Point mutants of an antibody Fv against Actinomadura hemoglobin

The starting design was an antibody Fv whose heavy and light loops sat on a helix and the adjoining loop of Actinomadura hemoglobin. All structures and binding outcomes here were predicted by computer, and none was measured.

Target: MSLYEQIGGAETIAALVPRLYARVLTDHRLVSHFRGRDMGWLAYHQAQFLTALLGGPHTYEARGLRETHLLIHITDPEFDAFIEHLEAAAGSLGIDPRILTVLCEHLQERREAVVALPARRPAD

Starting Fv: VH: QVQLQESGPGLVKPSETLSLTCAVSGYSISSGSYWGWIRQPPGKGLEWIGSIDFDGSTNYNPSLKSRVTISVDTSKNQFSLKLSSVTAADTAVYYCAGISSGITGYDNWGQGTLVTVSS VL: QSVLTQPPSVSAAPGQKVTISCSGSSSNSFEYGASWYQQLPGTAPKLLIYDDNQRPSGIPDRFSGSKSGTSATLGITGLQTGDEADYYCGTMEDIGRWVFGGGTKLEIK

Computed backbone of the complex, before any changes:
Amino acid sequence: MSLYEQIGGAETIAALVPRLYARVLTDHRLVSHFRGRDMGWLAYHQAQFLTALLGGPHTYEARGLRETHLLIHITDPEFDAFIEHLEAAAGSLGIDPRILTVLCEHLQERREAVVALPARRPAD
Amino acid sequence: QVQLQESGPGLVKPSETLSLTCAVSGYSISSGSYWGWIRQPPGKGLEWIGSIDFDGSTNYNPSLKSRVTISVDTSKNQFSLKLSSVTAADTAVYYCAGISSGITGYDNWGQGTLVTVSS
Amino acid sequence: QSVLTQPPSVSAAPGQKVTISCSGSSSNSFEYGASWYQQLPGTAPKLLIYDDNQRPSGIPDRFSGSKSGTSATLGITGLQTGDEADYYCGTMEDIGRWVFGGGTKLEIK
Repeated sequence: MSLYEQIGGAETIAALVPRLYARVLTDHRLVSHFRGRDMGWLAYHQAQFLTALLGGPHTYEARGLRETHLLIHITDPEFDAFIEHLEAAAGSLGIDPRILTVLCEHLQERREAVVALPARRPAD
Repeated sequence: QVQLQESGPGLVKPSETLSLTCAVSGYSISSGSYWGWIRQPPGKGLEWIGSIDFDGSTNYNPSLKSRVTISVDTSKNQFSLKLSSVTAADTAVYYCAGISSGITGYDNWGQGTLVTVSS
Repeated sequence: QSVLTQPPSVSAAPGQKVTISCSGSSSNSFEYGASWYQQLPGTAPKLLIYDDNQRPSGIPDRFSGSKSGTSATLGITGLQTGDEADYYCGTMEDIGRWVFGGGTKLEIK
């Protein structure tokens, strides 16, 4: 039984993604990355991505990851805030903390793909 | 502890502009997500007027949008409401309120101030 | 403009439980979560529940929330006379834009 099935499959993912974005869209550090974006498109792709990370049925492709994360140049603290919101949203749905740990580990593996460098380094 | 306090005239003449200011203490406006104005006519329910976020983006109730301006002054830690061309229908208790970052609801409220529109 | 519909009033005795419903529509299904507010007589509203079922610090667990379909529900158990108030639901219907329900008066007899 996949981790996806263990958390309740598509119905759980469909509940998780809006709760995640509700928290993100009310976080002053994050909300500006989402203004003007098609939130329906983002929610769909976020659901496909999380489904894939948990071993569920998906149409997600590796090339799509590069295209979808033209989204934002986020900082390390912003990435940490996003993970915190995912953890809170999943907790509110009663998702098993051990499965959430695995999901977060998969997300951490992708940190370097989405994180922008901090302020420009001093000239050496 | 976060505290919000409305201030402004309690009496406004018809056709004039209602102007209120909300002073925020114990918390930086720049750390909150949305700062809003909500009104309540006597004996009636809550009506969301609009909000401004920390970066100056505004959101207005479509039924009021042509008459509403919300602004923020981060140096004074205040935000303000202007409602133009008022009528007796705008008589209400006016609340300022804020949404703390990551909270999906108005978790901080002022005590409210009654504004009466009368000639 | 979306409208959230609440019953005008509910009543119950001390110690009982009560639920207050908030009905949305296809255009307002609480996608970004339901919030609930208590307004005691003569006071400002106070947040009881956010994100469907989360309690802010200091809100006792006899207040609970849930969402099903396009409806949200506030539950109050162990009713006390101090719970007599108006209760409002609300939601973020778009980035930064909010709406409130019409309110429900809870009477404790």

Numbering is sequential along each chain. Heavy CDR-H1 and CDR-H3 hydrogen-bonded to the target from Leu25 to His28, while light Tyr32, Met92 and Ile95 gathered around target Leu25. Salt bridges joined heavy Asp53 and Asp55 to target Arg35, and light Asp52 to target Arg19. Each mutant was compared with the reference, the best design so far.

Mutant 1. Light Trp98Thr replaced a CDR-L3 residue that made no lasting contact with the target. Predicted affinity decreased, and the complex could not be modelled reliably. Tryptophan here may have supported the neighbouring loops from within the Fv.

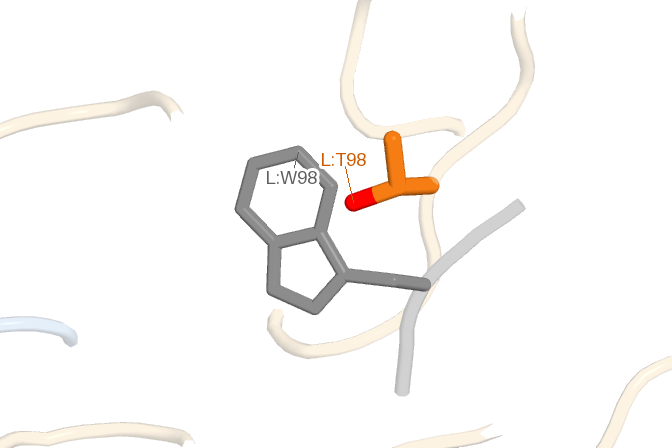
Light Trp98Thr, with no target residue near enough to draw; close-ups show the old side chain in gray, the new in orange and target residues in blue. Only one of the repeated predictions is pictured each time, with dashes for its possible hydrogen bonds; a bond that most other predictions lack is treated as absent in the text.

Mutant 2. Heavy Ile99Arg changed a CDR-H3 residue that only grazed target Thr26. Predicted affinity fell sharply, and the binding mode became uncertain. A long, charged side chain probably fitted poorly in a space suited to a compact hydrophobic one.

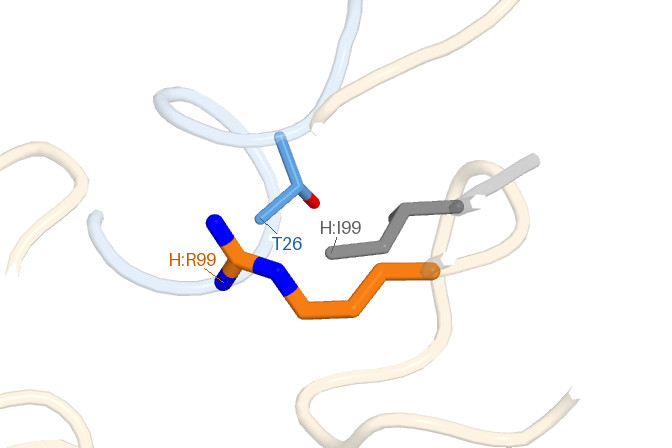
Heavy Ile99Arg beside target Thr26.

Mutant 3. Light Tyr32Phe removed the hydroxyl from a CDR-L1 ring that rested against target Ala22 and Leu25. The mutant was predicted to bind worse, with no dependable placement. The hydroxyl apparently mattered, although the contacts did not show why.

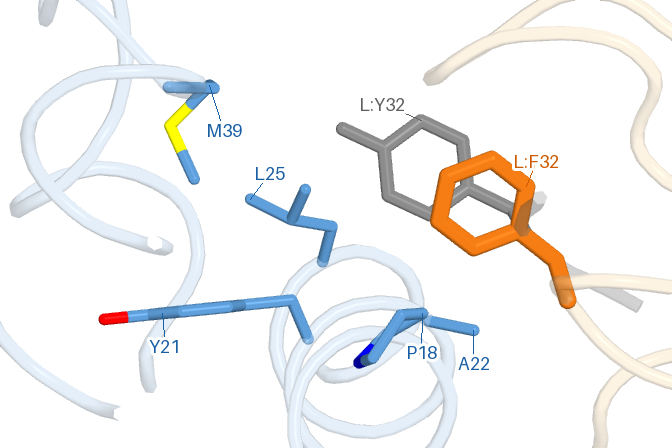
Light Tyr32Phe with target Pro18, Tyr21, Ala22, Leu25 and Met39.

Mutant 4. Heavy Ser33His enlarged a CDR-H1 residue that lay against target Thr26 and hydrogen-bonded to the backbone of Thr26 and His28. The predicted effect was negative, and the orientation of the Fv was left in doubt. An imidazole was probably too bulky to approach the backbone as serine had.

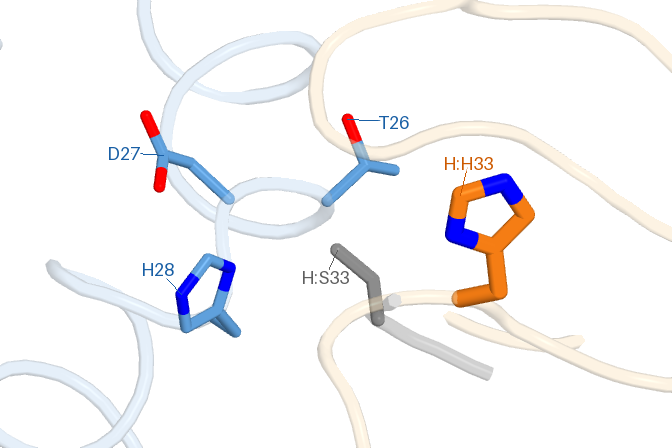
Heavy Ser33His with target Thr26, Asp27 and His28.

Mutant 5. Heavy Ser101Pro replaced a CDR-H3 serine that hydrogen-bonded to target Asp27 and His28. Predicted affinity was essentially unchanged, and the reference was kept. Proline packed against both residues, while heavy Ser33 lost its packing on target Thr26. The new nonpolar contact may have offset the missing hydrogen bonds.

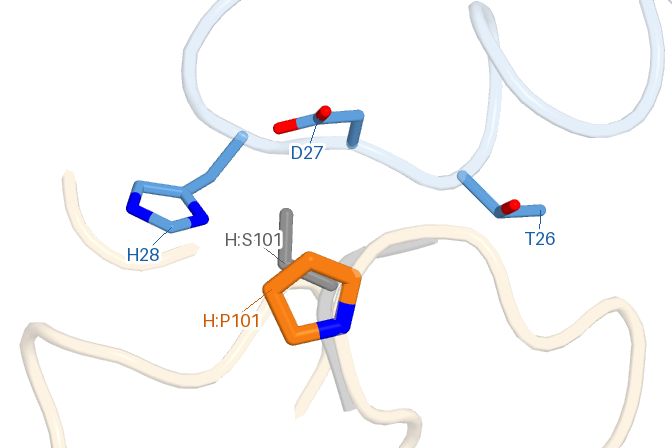
Heavy Ser101Pro with target Thr26, Asp27 and His28.

Mutant 6. Light Tyr32Gly deleted the side chain that covered target Ala22 and Leu25. Predicted affinity fell, and no trustworthy complex emerged. Glycine presumably left this hydrophobic patch exposed and made the loop more flexible.

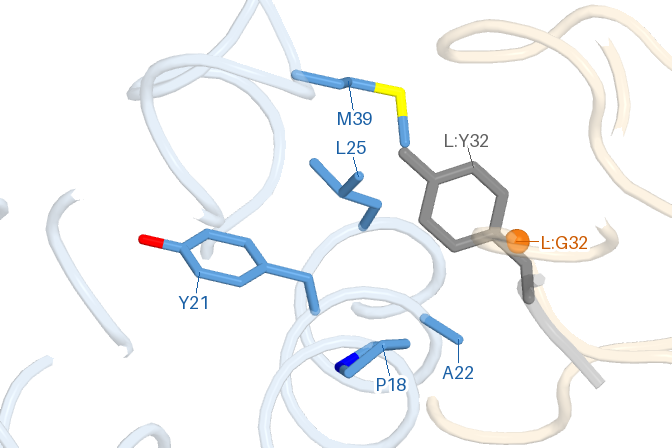
Light Tyr32Gly with target Pro18, Tyr21, Ala22, Leu25 and Met39.

Mutant 7. Light Tyr32Met put a flexible hydrophobic chain in place of the ring on target Ala22 and Leu25. The predicted effect was strongly negative, and the Fv could not be placed with confidence. Hydrophobicity alone seemed insufficient, though why methionine fared worse than glycine was unclear.

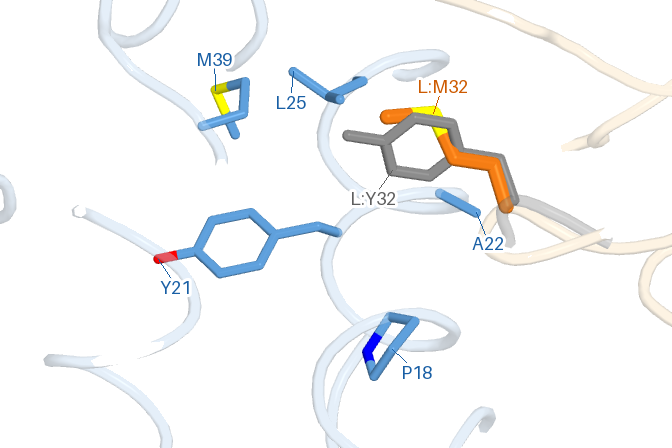
Light Tyr32Met with target Pro18, Tyr21, Ala22, Leu25 and Met39.

Mutant 8. Heavy Tyr34Leu altered a CDR-H1 residue that hydrogen-bonded to the backbone of target Leu25. This mutant was predicted to bind worse, and its geometry was unresolved. Leucine has neither the reach nor the hydroxyl for that bond, which likely accounted for the loss.

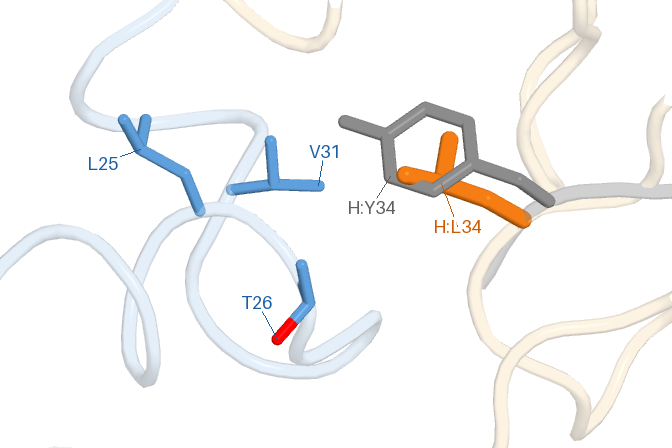
Heavy Tyr34Leu with target Leu25, Thr26 and Val31.

Mutant 9. Heavy Ser31Pro changed a CDR-H1 residue whose backbone hydrogen-bonded to target His28. Predicted affinity decreased, with no reliable model of the complex. Proline lacks an amide hydrogen and restricts the backbone, so it may have distorted the loop.

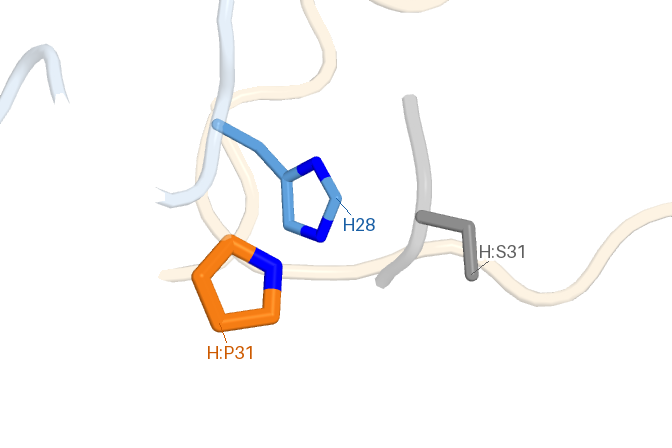
Heavy Ser31Pro, overlaid on the reference pose, with target His28.

Mutant 10. Heavy Phe54Leu substituted a smaller, aliphatic side chain for the CDR-H2 ring lying against target His28. Predicted affinity rose markedly, and this mutant became the reference. Leu54 made no persistent target contact in this model. Light Asn53 gained a hydrogen bond to target Arg19, and heavy Ser31 lost its backbone bond to target His28. These changes did not readily explain so large a gain, but removing the ring may have relieved crowding and let the Fv settle.

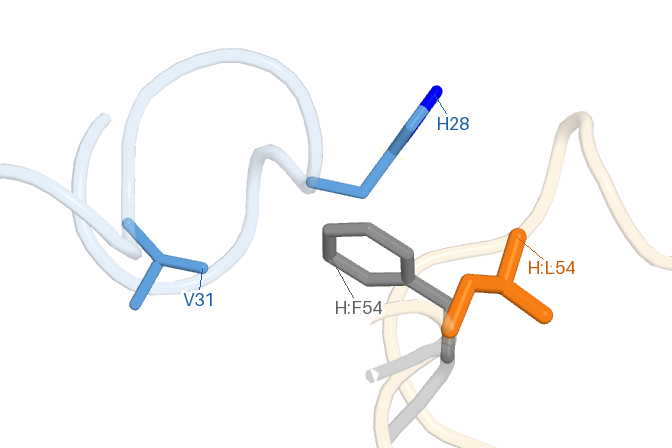
Heavy Phe54Leu with target His28 and Val31.

Mutant 11. Heavy Ile103Pro replaced a CDR-H3 residue that just brushed target Thr26. The mutant was predicted to bind far worse, and its position on the target was uncertain. Proline probably disturbed the loop next to heavy Gly102, whose backbone had bonded to that of target Thr26.

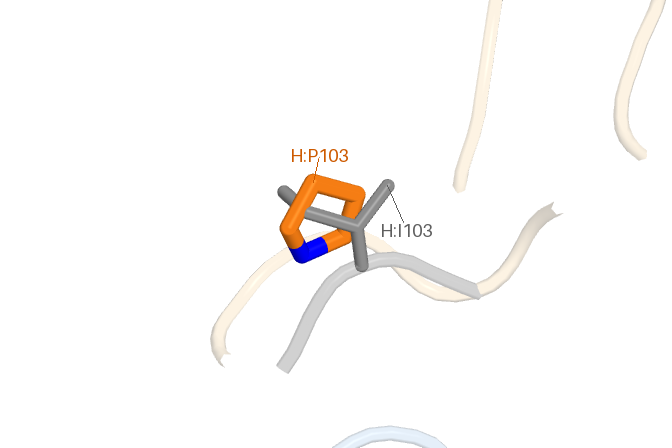
Heavy Ile103Pro, with no target residue near enough to draw.

Mutant 12. Heavy Ile103Leu exchanged the same residue, at the fringe of target Thr26, for its isomer. The predicted effect was neutral, so the reference stood. The Leu103 backbone hydrogen-bonded to target Thr26, and light Asp51 formed a salt bridge with target Arg19. Hydrogen bonds were lost from heavy Ser33 to target His28 and from light Asn53 to target Arg19. Backbone conformation seemed to matter more here than side-chain branching.

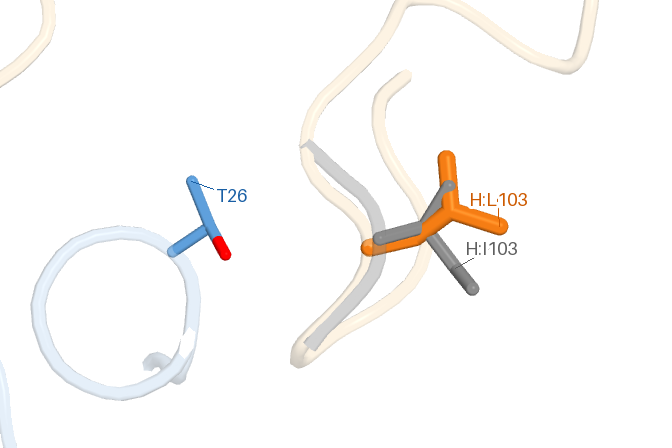
Heavy Ile103Leu beside target Thr26.

Mutant 13. Light Glu31Tyr placed an aromatic ring in CDR-L1, where glutamate had scarcely reached target Pro18. Predicted affinity increased, and the mutation joined heavy Phe54Leu in a new reference. Tyr31 packed against target Pro18, and heavy Ile99 now lay against target Thr26. Aromatic rings pair well with proline, which probably made tyrosine a better partner than a carboxylate.

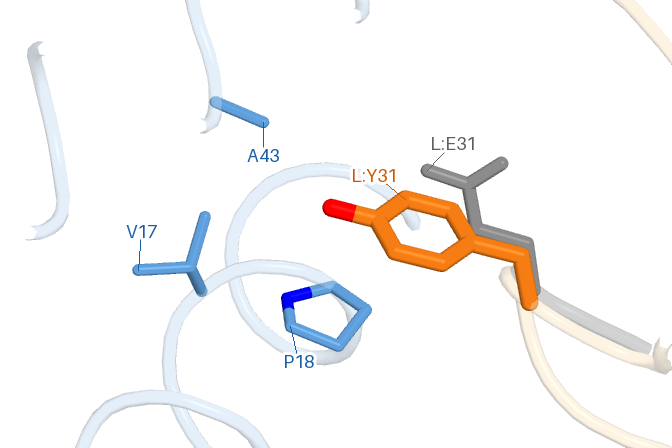
Light Glu31Tyr with target Val17, Pro18 and Ala43.

Mutant 14. Light Tyr32Asn introduced a short polar side chain where the ring by now contacted target Tyr21, Ala22 and Leu25. Predicted affinity fell steeply. Asn32 only skimmed target Ala22 and Leu25, and heavy Tyr34 lost its packing on target Thr26. Together with the earlier substitutions, this suggested that the site needed both the ring and the hydroxyl of tyrosine.

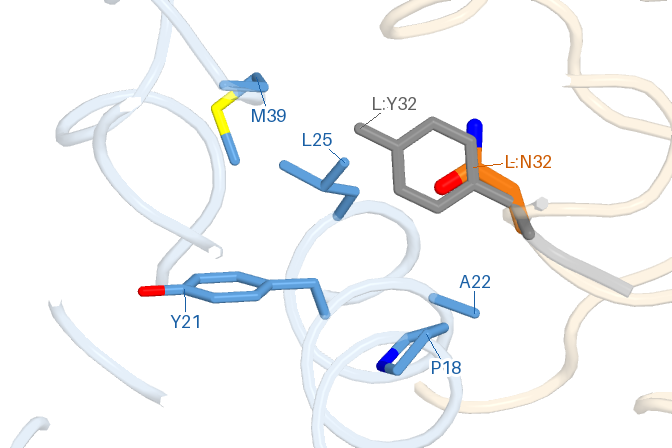
Light Tyr32Asn with target Pro18, Tyr21, Ala22, Leu25 and Met39.

Mutant 15. Heavy Thr104Asn changed a CDR-H3 residue that sat against target Ala22 and Thr26 and hydrogen-bonded to the Ala22 backbone. Predicted affinity held level, and the mutation was not retained. Asn104 kept the packing without the hydrogen bond, while light Tyr32 lost its packing on target Ala22 and light Met92 on target Thr26. A similarly sized polar residue thus appeared adequate.

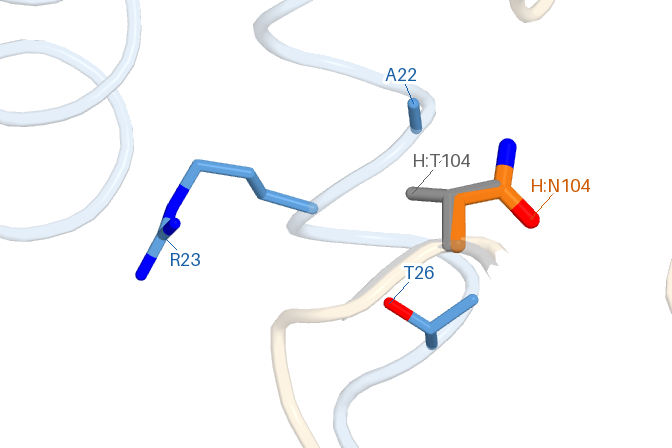
Heavy Thr104Asn with target Ala22, Arg23 and Thr26.

Mutant 16. Light Tyr31Phe took the hydroxyl off the ring that lay on target Pro18. The mutant was predicted to bind about as well as the reference, which was kept. Phe31 preserved the contact, although heavy Ser101 lost its hydrogen bond to target Asp27. The ring itself therefore seemed to provide the benefit at this position.

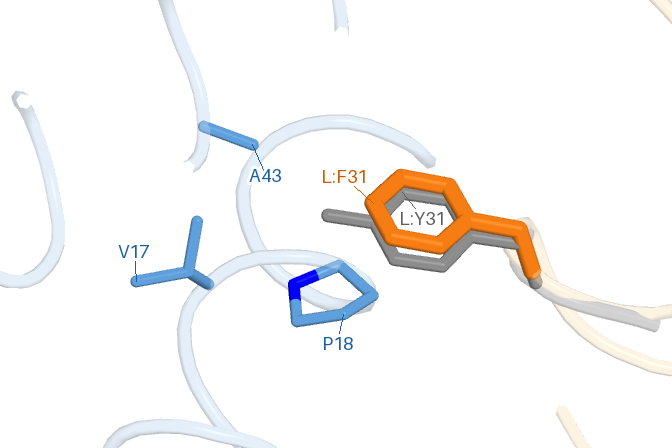
Light Tyr31Phe with target Val17, Pro18 and Ala43.

Mutant 17. Heavy Ile99Tyr enlarged the CDR-H3 side chain that now rested on target Thr26. Predicted affinity decreased. Tyr99 still contacted Thr26, but heavy Ser30 lost a backbone hydrogen bond to target His28. As with arginine, the extra bulk may have displaced nearby loops.

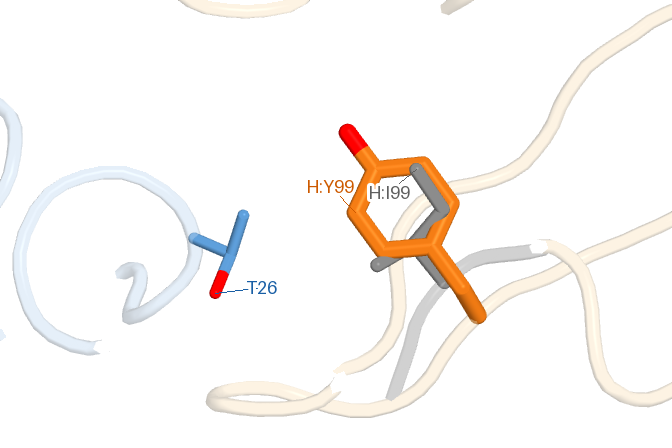
Heavy Ile99Tyr beside target Thr26.

The best design was heavy Phe54Leu + light Glu31Tyr. It was predicted to bind far better than the starting Fv, and its interface was modelled with confidence, with heavy Leu54 now resting against target His28.

Final Fv: VH: QVQLQESGPGLVKPSETLSLTCAVSGYSISSGSYWGWIRQPPGKGLEWIGSIDLDGSTNYNPSLKSRVTISVDTSKNQFSLKLSSVTAADTAVYYCAGISSGITGYDNWGQGTLVTVSS VL: QSVLTQPPSVSAAPGQKVTISCSGSSSNSFYYGASWYQQLPGTAPKLLIYDDNQRPSGIPDRFSGSKSGTSATLGITGLQTGDEADYYCGTMEDIGRWVFGGGTKLEIK

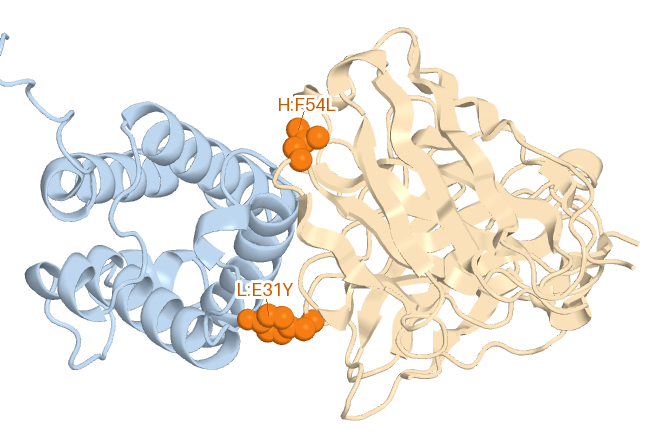
The final complex, with the target in pale blue, the Fv in pale orange and the side chains that differ from the start as orange spheres.

Overall, the predictions favored a binder that covered the target helix with aromatic rings and met the adjoining loop with compact residues. On the helix, they favored tyrosine specifically at light 32, over target Tyr21, Ala22 and Leu25, and either tyrosine or phenylalanine at light 31, over target Pro18. Around target Leu25 to His28, they favored small polar Ser33, hydrogen-bonding Tyr34 and compact hydrophobic Ile99 in the heavy chain, with leucine rather than phenylalanine at heavy 54. Heavy 101 tolerated proline, heavy 103 leucine and heavy 104 asparagine. Aspartates paired with target Arg19 and Arg35, and light Met92 and Ile95 packed on target Leu25, in both the starting and final designs, but none was tested by mutation. The predictions argued against added bulk at heavy 33 or 99, proline at heavy 31 or 103, and loss of heavy Tyr34, light Tyr32 or light Trp98, even though the tryptophan made no lasting contact with the target.